Mutating a minibinder against a bacterial SmtB homolog

The surface this binder covers on its target, a bacterial homolog of the transcriptional repressor SmtB, centers on a short loop and the helices on either side. It mixes hydrophobic side chains with glutamates, and is bordered by another helix and by strands carrying arginines and a tyrosine.

Target sequence: MSDCQRPNRPESLPPEHIPRVEELQTVSVLFKQLSDASRLRIFWLLCHCEACGTELAGIVEMTPPAVAHHLRLLRSSHLLVSRREGKEVYYRAADTAQSQALHHMIEEMVEISCPRDGRR

Starting binder, 69 residues: QKPMSESEFGRELMREFRKTGDIKKVYQELLKEFRKTLDEEEFKKYEKAYNRMKPVYDYLERRNKKKNQ

Here is the predicted structure of the unmutated complex.
Amino acid sequence: MSDCQRPNRPESLPPEHIPRVEELQTVSVLFKQLSDASRLRIFWLLCHCEACGTELAGIVEMTPPAVAHHLRLLRSSHLLVSRREGKEVYYRAADTAQSQALHHMIEEMVEISCPRDGRR
Amino acid sequence: QKPMSESEFGRELMREFRKTGDIKKVYQELLKEFRKTLDEEEFKKYEKAYNRMKPVYDYLERRNKKKNQ
Repeated sequence: MSDCQRPNRPESLPPEHIPRVEELQTVSVLFKQLSDASRLRIFWLLCHCEACGTELAGIVEMTPPAVAHHLRLLRSSHLLVSRREGKEVYYRAADTAQSQALHHMIEEMVEISCPRDGRR
Repeated sequence: QKPMSESEFGRELMREFRKTGDIKKVYQELLKEFRKTLDEEEFKKYEKAYNRMKPVYDYLERRNKKKNQ
């Protein structure tokens, strides 16, 4: 009988191999940002380009206030950065490990659910 | 000879688009630079990335022309 088919259950599993609840809560809050399909789509777009709120509203066919709401949520979780140019504020995904990891996860999950020759 | 990620490629296109107003021209210029340093597989990766975003780029170009009138 092979041990690879049953989980090890030693009482002494090193604590560093099991994430703490506090660490999982932090990760859970971050994932909650992506639980809305419209917000997920906005984040994905900003991983691949840079845009202001009115441009995004046109791209995703939403009202500017609804887009602004999603941008505020994404920004509060530090998933976006912005810059001002004239009267416009342009957003893009932050160049952080968190944003990159979420982007890669979205890409993989979309590929599994909707293979590349499907719908994009 | 460091290849860009798809995200870096898209951001470079947008940065130059804001300066020039012509995404297709910027794309062609970036591809010329990349052809000198990238193999065929890497080159096709950027072509696929551009085509994936093309509806967005086309919308932005139309919007930019309307704004400049």

All structures and binding outcomes here come from computation, not from measurement.

At the start, the binder's first helix sets Ser7, Arg11, Met14 and Arg18 along the target loop around Cys49 and Glu50 and its surroundings. Its third helix brings Arg52, Met53, Val56, Tyr59, Leu60 and Arg63 to the target helices bearing Trp44, Glu55 and Ile59. Each step mutates the current lead, meaning the best design so far, and is compared with it.

1. R11S with T37I gives a predicted loss. In the first helix, Arg11 lies against target Arg92, despite their like charges, and forms a salt bridge with target Asp95. Serine trades these for a hydrogen bond to the backbone of target Glu50, and the bridge from binder Arg63 to target Glu55 also disappears. Position 37, in the second helix, has no lasting target contact either way, so R11S is the likelier cause, though it is not isolated.

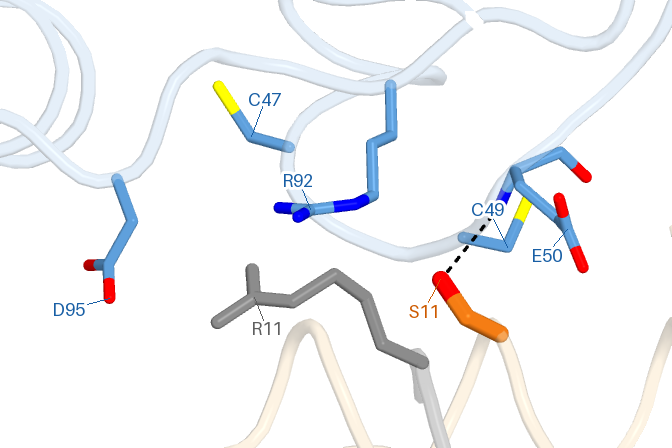
R11S, with the old side chain in gray, the new one in orange, and target residues including Glu50, Arg92 and Asp95 in blue. Only one of the repeated predictions is pictured each time, with dashes for its possible hydrogen bonds; some don't hold up in repeat predictions, and the text doesn't count them.

2. S7Y with M14S leaves predicted binding about level, so the starting design remains the current lead. Binder Ser7 hydrogen-bonds to target His103 and the backbone of Cys47, whereas tyrosine simply rests against Cys47. Binder Met14 touches target Cys49 and Glu50; serine keeps the Cys49 contact and hydrogen-bonds to the Glu50 backbone. The mutations could each be neutral or could cancel out.

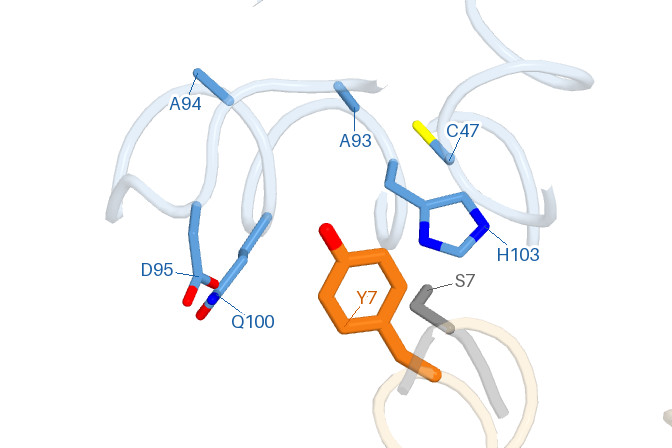
S7Y beside target Cys47, Gln100 and His103.

3. With S7L alone, the modelled interface improves, and this becomes the current lead. Leucine gives up the serine's hydrogen bonds and nestles against target Cys47, His48 and His103. A hydroxyl can bond to water about as well as to a partner protein, so covering this patch with a nonpolar side chain is plausibly worth more.

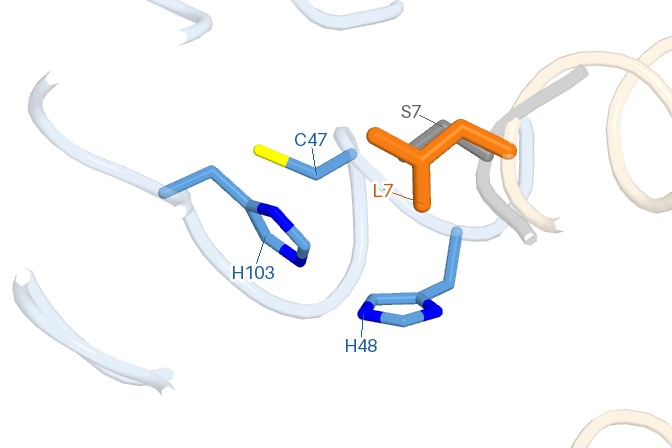
S7L beside target Cys47, His48 and His103.

4. R18F with R63S is far less likely to bind, by the model. Both binder arginines form salt bridges with target Glu55, from different helices. Arg18 also hydrogen-bonds to the target's Glu50 backbone and leans on its Tyr90, while Arg63 hydrogen-bonds to target Thr54. The variant cannot be placed reliably, so its contacts are unknown, but removing both positive partners of Glu55 is a reasonable suspect.

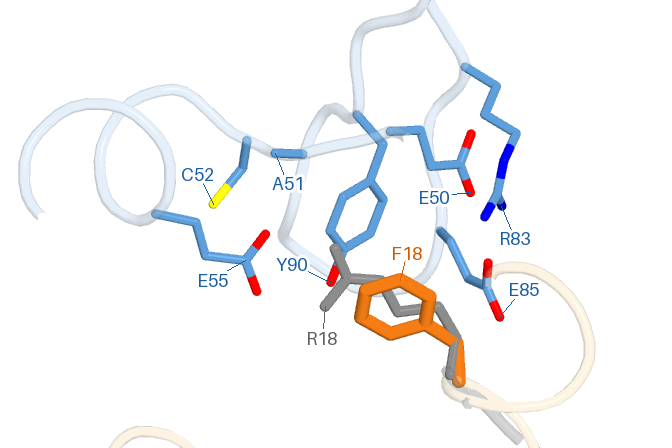
R18F, with the variant laid onto the earlier design's pose, near target Glu50, Glu55, Arg83 and Tyr90.

5. M53F produces a large predicted loss. Met53, in the binder's third helix, sits against target Trp44, His48 and Cys49. Phenylalanine keeps all of these and adds target Leu45, so the contacts do not explain the result. Perhaps a flexible methionine fits this spot in a way that a rigid ring cannot.

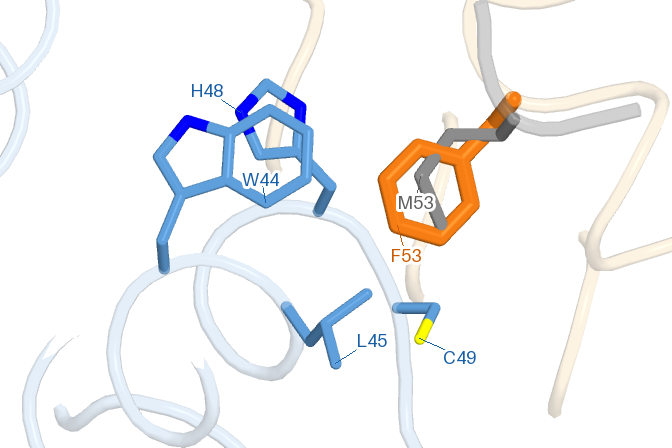
M53F among target Trp44, Leu45, His48 and Cys49.

6. The R52L variant is expected to be a weaker binder. Arg52 does two jobs from the third helix, lying against target Trp44 and pairing with target Glu107. Leucine preserves the tryptophan contact but cannot form the salt bridge, which suggests that the charge matters here.

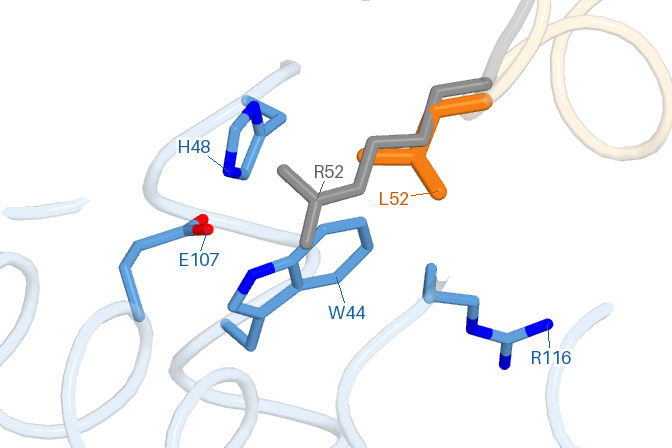
R52L near target Trp44 and Glu107.

7. L60Y with R63S makes binding much less likely, by the model. In the current lead, binder Leu60 and Arg63, a helical turn apart, both press against target Glu55, and the arginine adds its salt bridge and its hydrogen bond to target Thr54. No dependable bound arrangement emerges for the variant. Tyrosine may crowd the site and serine cannot pair charges, but their effects are not separated.

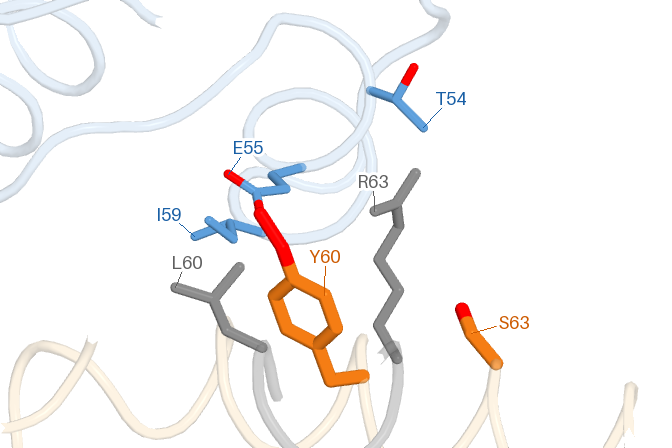
L60Y and R63S beside target Thr54, Glu55 and Ile59.

8. With L7Y, the modelled interface deteriorates. Tyrosine still touches target Cys47 and His103, loses His48, and reaches on to Ala93 and Gln100, hydrogen-bonding to the target backbone at Ser99 and Gln100. That wider reach brings no benefit. Leucine may simply fit the nearer patch better, without the cost of taking a hydroxyl out of water.

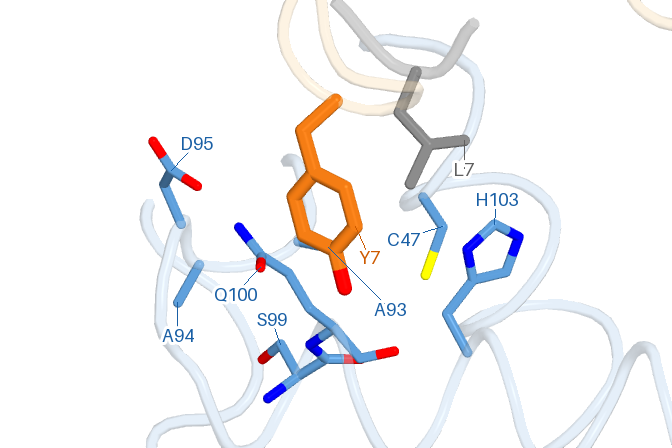
L7Y with target Cys47, Ala93, Ser99, Gln100 and His103.

9. M14Y with R52E brings a large predicted loss. Binder Tyr14 retains methionine's contacts with target Cys49 and Glu50 and adds a hydrogen bond to Glu55. Binder Glu52 stays against target Trp44 and hydrogen-bonds to His48, but puts a negative charge by target Glu107, where there had been a salt bridge. Binder Arg18 also loses its bond to the target backbone. Repulsion would fit step 6, although the bulky tyrosine may contribute.

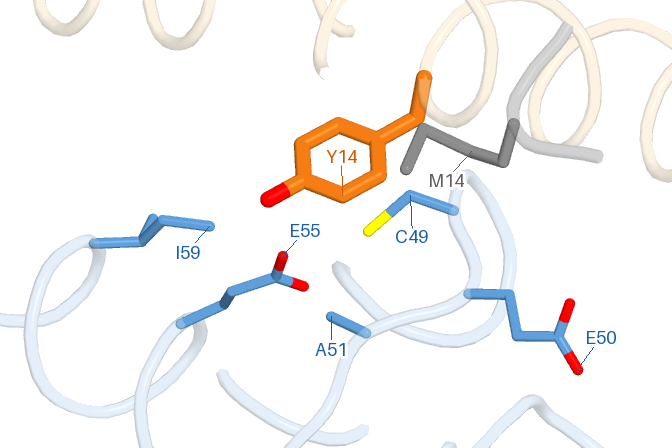
M14Y beside target Cys49, Glu50 and Glu55.

10. R18K with R52W is expected to give a much weaker binder. Lysine keeps the salt bridge to target Glu55 but not arginine's contacts with the target's Glu50 backbone and Tyr90. Tryptophan spreads over target Trp44, Glu107, Val110 and Arg116, with no charge to offer Glu107. Binder Leu60 and Arg63 lose contacts too. Either mutation could be responsible, as each reproduces only part of what arginine does.

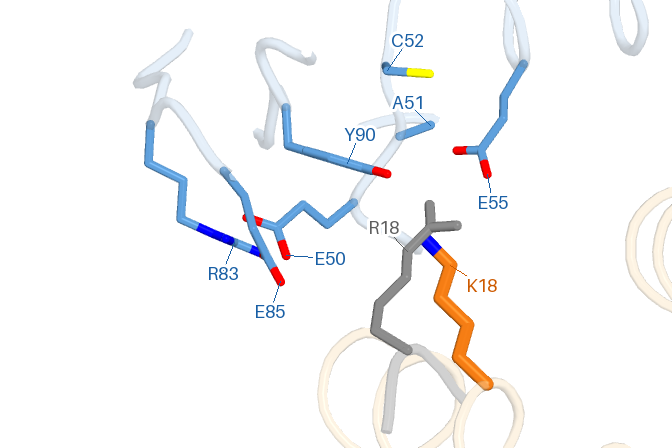
R18K near target Glu50, Glu55 and Tyr90.

11. By the model, R15E with V56I is far less likely to bind. Binder Arg15, in the first helix, only grazes target Glu50, while Val56, in the third, rests on target Ile59. The variant has no trustworthy placement to inspect. An acid near Glu50 could be repelled, and isoleucine's extra carbon could crowd Ile59, but both ideas are conjecture.

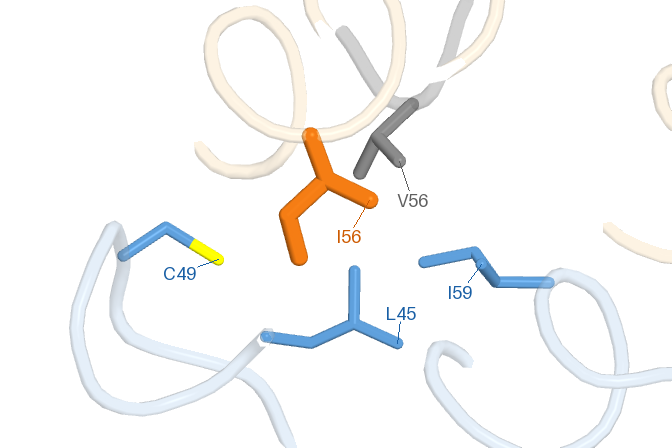
V56I beside target Leu45, Cys49 and Ile59.

12. M14T with D22S yields a predicted gain, and both join S7L in the current lead. Threonine keeps methionine's contact with target Cys49 and hydrogen-bonds to the Glu50 backbone. Its neighbors engage as well: binder Arg11 now touches target Cys49 and bonds to the Cys47 backbone, and binder Arg15 settles against target Glu50. A shorter side chain may let the helix sit more snugly on the target loop. Position 22, in a binder loop, makes no persistent target contact, but its contribution cannot be excluded.

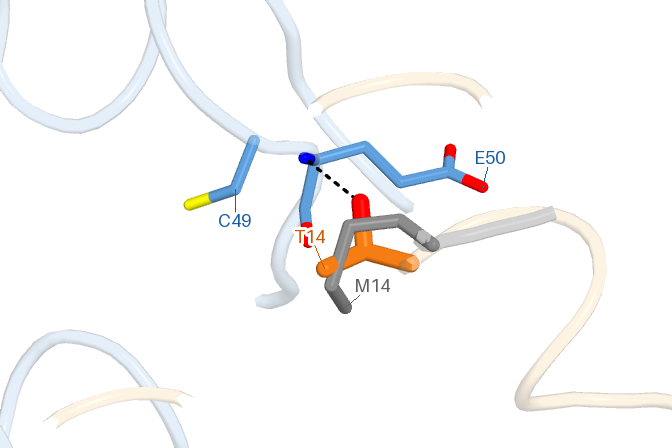
M14T beside target Cys49 and Glu50.

13. With R18Y and R63Q, the modelled interface deteriorates sharply. Tyrosine preserves much of binder Arg18's role, bonding to the target's Glu50 backbone and touching its Tyr90, but offers target Glu55 a hydrogen bond in place of a salt bridge. Glutamine hardly reaches Glu55, and binder Lys67 leaves target Glu88 to pair with Glu55 instead. As in step 4, neutral replacements for both arginines appear to serve this acid poorly.

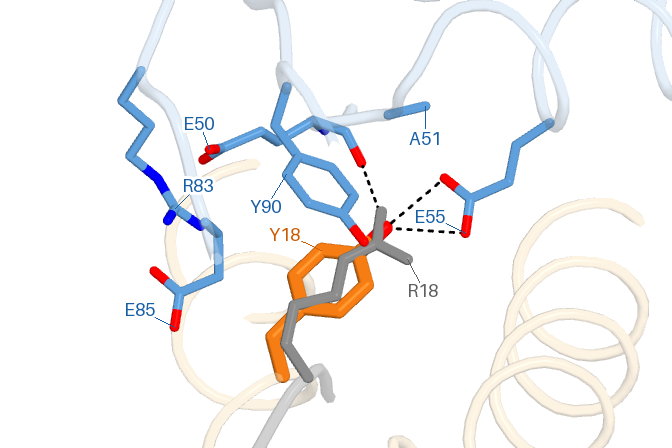
R18Y near target Glu50, Glu55 and Tyr90.

14. Y57A with K67R is a large predicted loss. In the third helix, Tyr57 only brushes target His48, and Lys67 forms a salt bridge with target Glu88. The variant cannot be positioned with confidence. Since arginine keeps the charge and the tyrosine contact is marginal, the old contacts offer little explanation; Tyr57 might help support the binder's own fold.

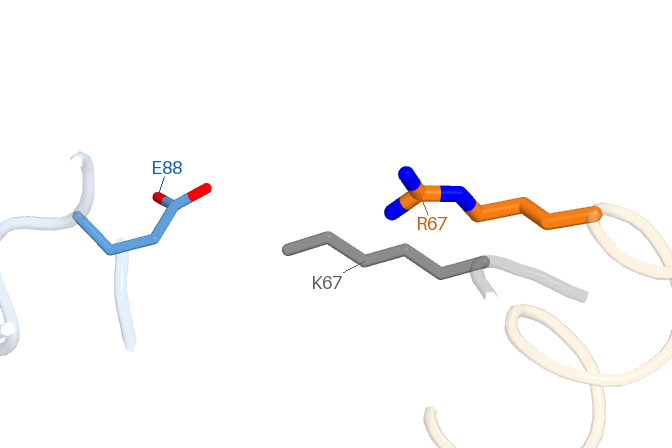
K67R, with the variant laid onto the earlier design's pose, near target Glu88.

15. R11A alone is expected to make a far weaker binder. In the current lead, Arg11 hydrogen-bonds to the backbone of target Cys47 and lies along target Cys49 and Arg92. Alanine scarcely reaches that surface, and binder Leu7 loses target His48. A new salt bridge from binder Arg15 to target Glu50 does not compensate. Arginine's length and hydrogen bonding seem to outweigh the like charge of Arg92.

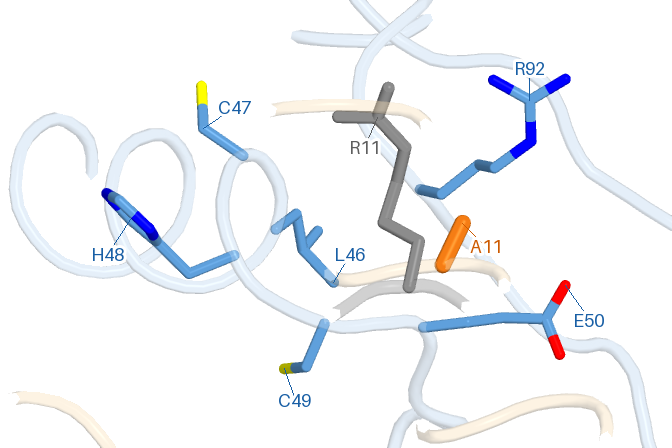
R11A among target Cys47, Cys49, Glu50 and Arg92.

16. R15D with V56I makes the modelled interface deteriorate badly. Binder Arg15 now contacts target Glu50 and Arg83, with a backbone hydrogen bond to Glu50, whereas aspartate holds no stable contact. Binder Ile56 touches target Ile59 as valine does, while binder Leu7 comes away from target His48 and His103. Both this step and step 11 combine an acid at position 15 with V56I, so neither mutation can be blamed alone.

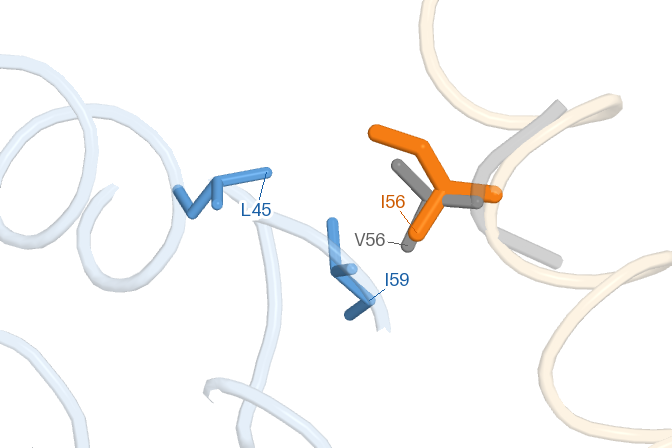
V56I beside target Leu45 and Ile59.

17. R52L, now made in the lead carrying M14T and D22S, gives a large predicted loss. Leucine again keeps target Trp44 and forfeits the bridge to Glu107. This time the first helix also suffers: binder Leu7 loses target His48, and binder Arg11 loses target Cys47 and Cys49. That spread may explain why the cost exceeds that in step 6.

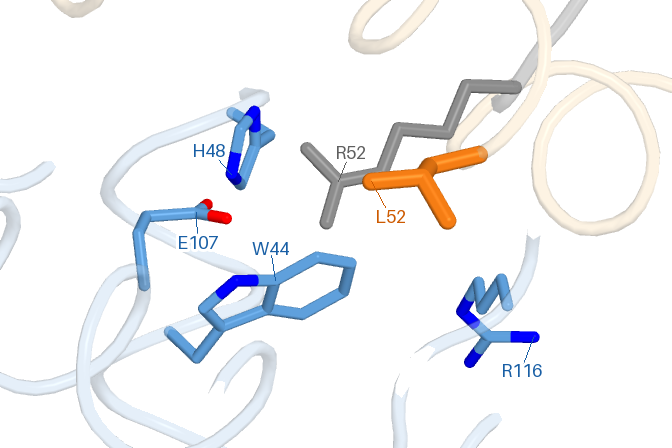
R52L with target Trp44, His48 and Glu107.

18. G10E with L60T leaves the design much less likely to bind, by the model. Gly10, in the first helix, just skims target His48 and Cys49, and binder Leu60 lies against target Glu55. No reliable complex is obtained. There may be no room for glutamate where glycine sits, and threonine may cover less than leucine, but neither is tested alone.

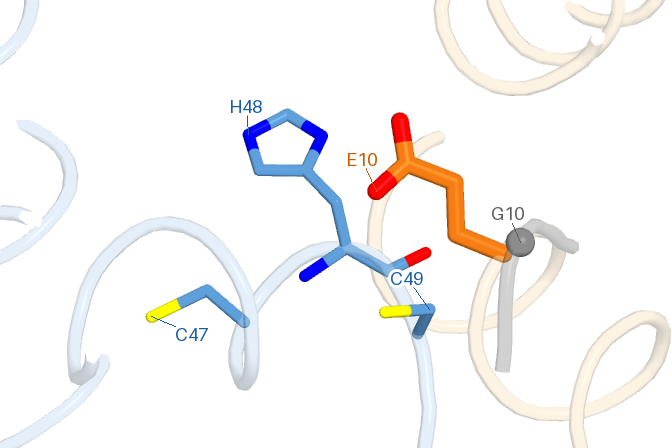
G10E, with the variant laid onto the earlier design's pose, near target Cys47, His48 and Cys49.

The best design overall is the one from step 12, carrying S7L, M14T and D22S. It is expected to be a much stronger binder than the starting design, and its interface is predicted with confidence.

Final sequence: QKPMSELEFGRELTREFRKTGSIKKVYQELLKEFRKTLDEEEFKKYEKAYNRMKPVYDYLERRNKKKNQ

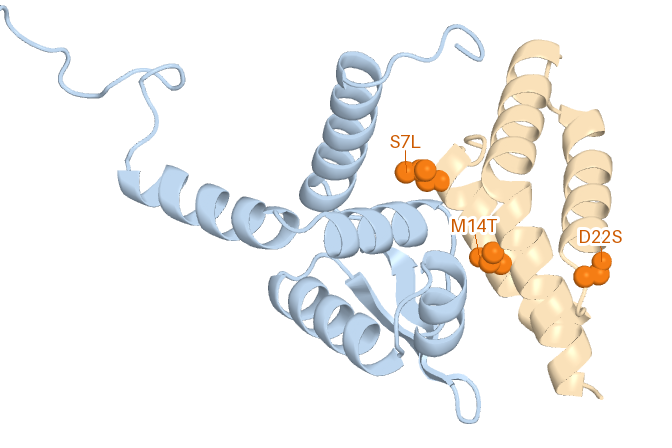
The whole final complex, with the target in pale blue, the binder in pale orange, and the side chains changed by S7L, M14T and D22S as orange spheres.

On the binder's first helix, the predictions favor leucine over serine or tyrosine at position 7, against target Cys47, His48 and His103. They also favor side chains that hydrogen-bond to the target's backbone: Arg11 to target Cys47, and Thr14 and Arg18 to target Glu50, with the caveat that threonine arrives together with D22S.

The target's acids appear to want positive partners: binder Arg18 and Arg63 at target Glu55, and binder Arg52 at target Glu107. Only the last is tested by a single mutation. Binder Lys67 adds a bridge to target Glu88. For nonpolar contact, the favored design keeps a flexible Met53 against target Trp44, His48 and Cys49, binder Val56 and Tyr59 over target Ile59, and binder Leu60 against target Glu55.

The predictions argue against trimming binder Arg11, removing the charge at position 52, or putting phenylalanine at 53. On the weaker evidence of paired mutations, they also discourage neutralizing positions 18 and 63 together, combining an acid at 15 with V56I, and combining G10E with L60T. On this surface they reward fit and charge pairing, and a bigger side chain that touches more of the target is no assurance of a gain.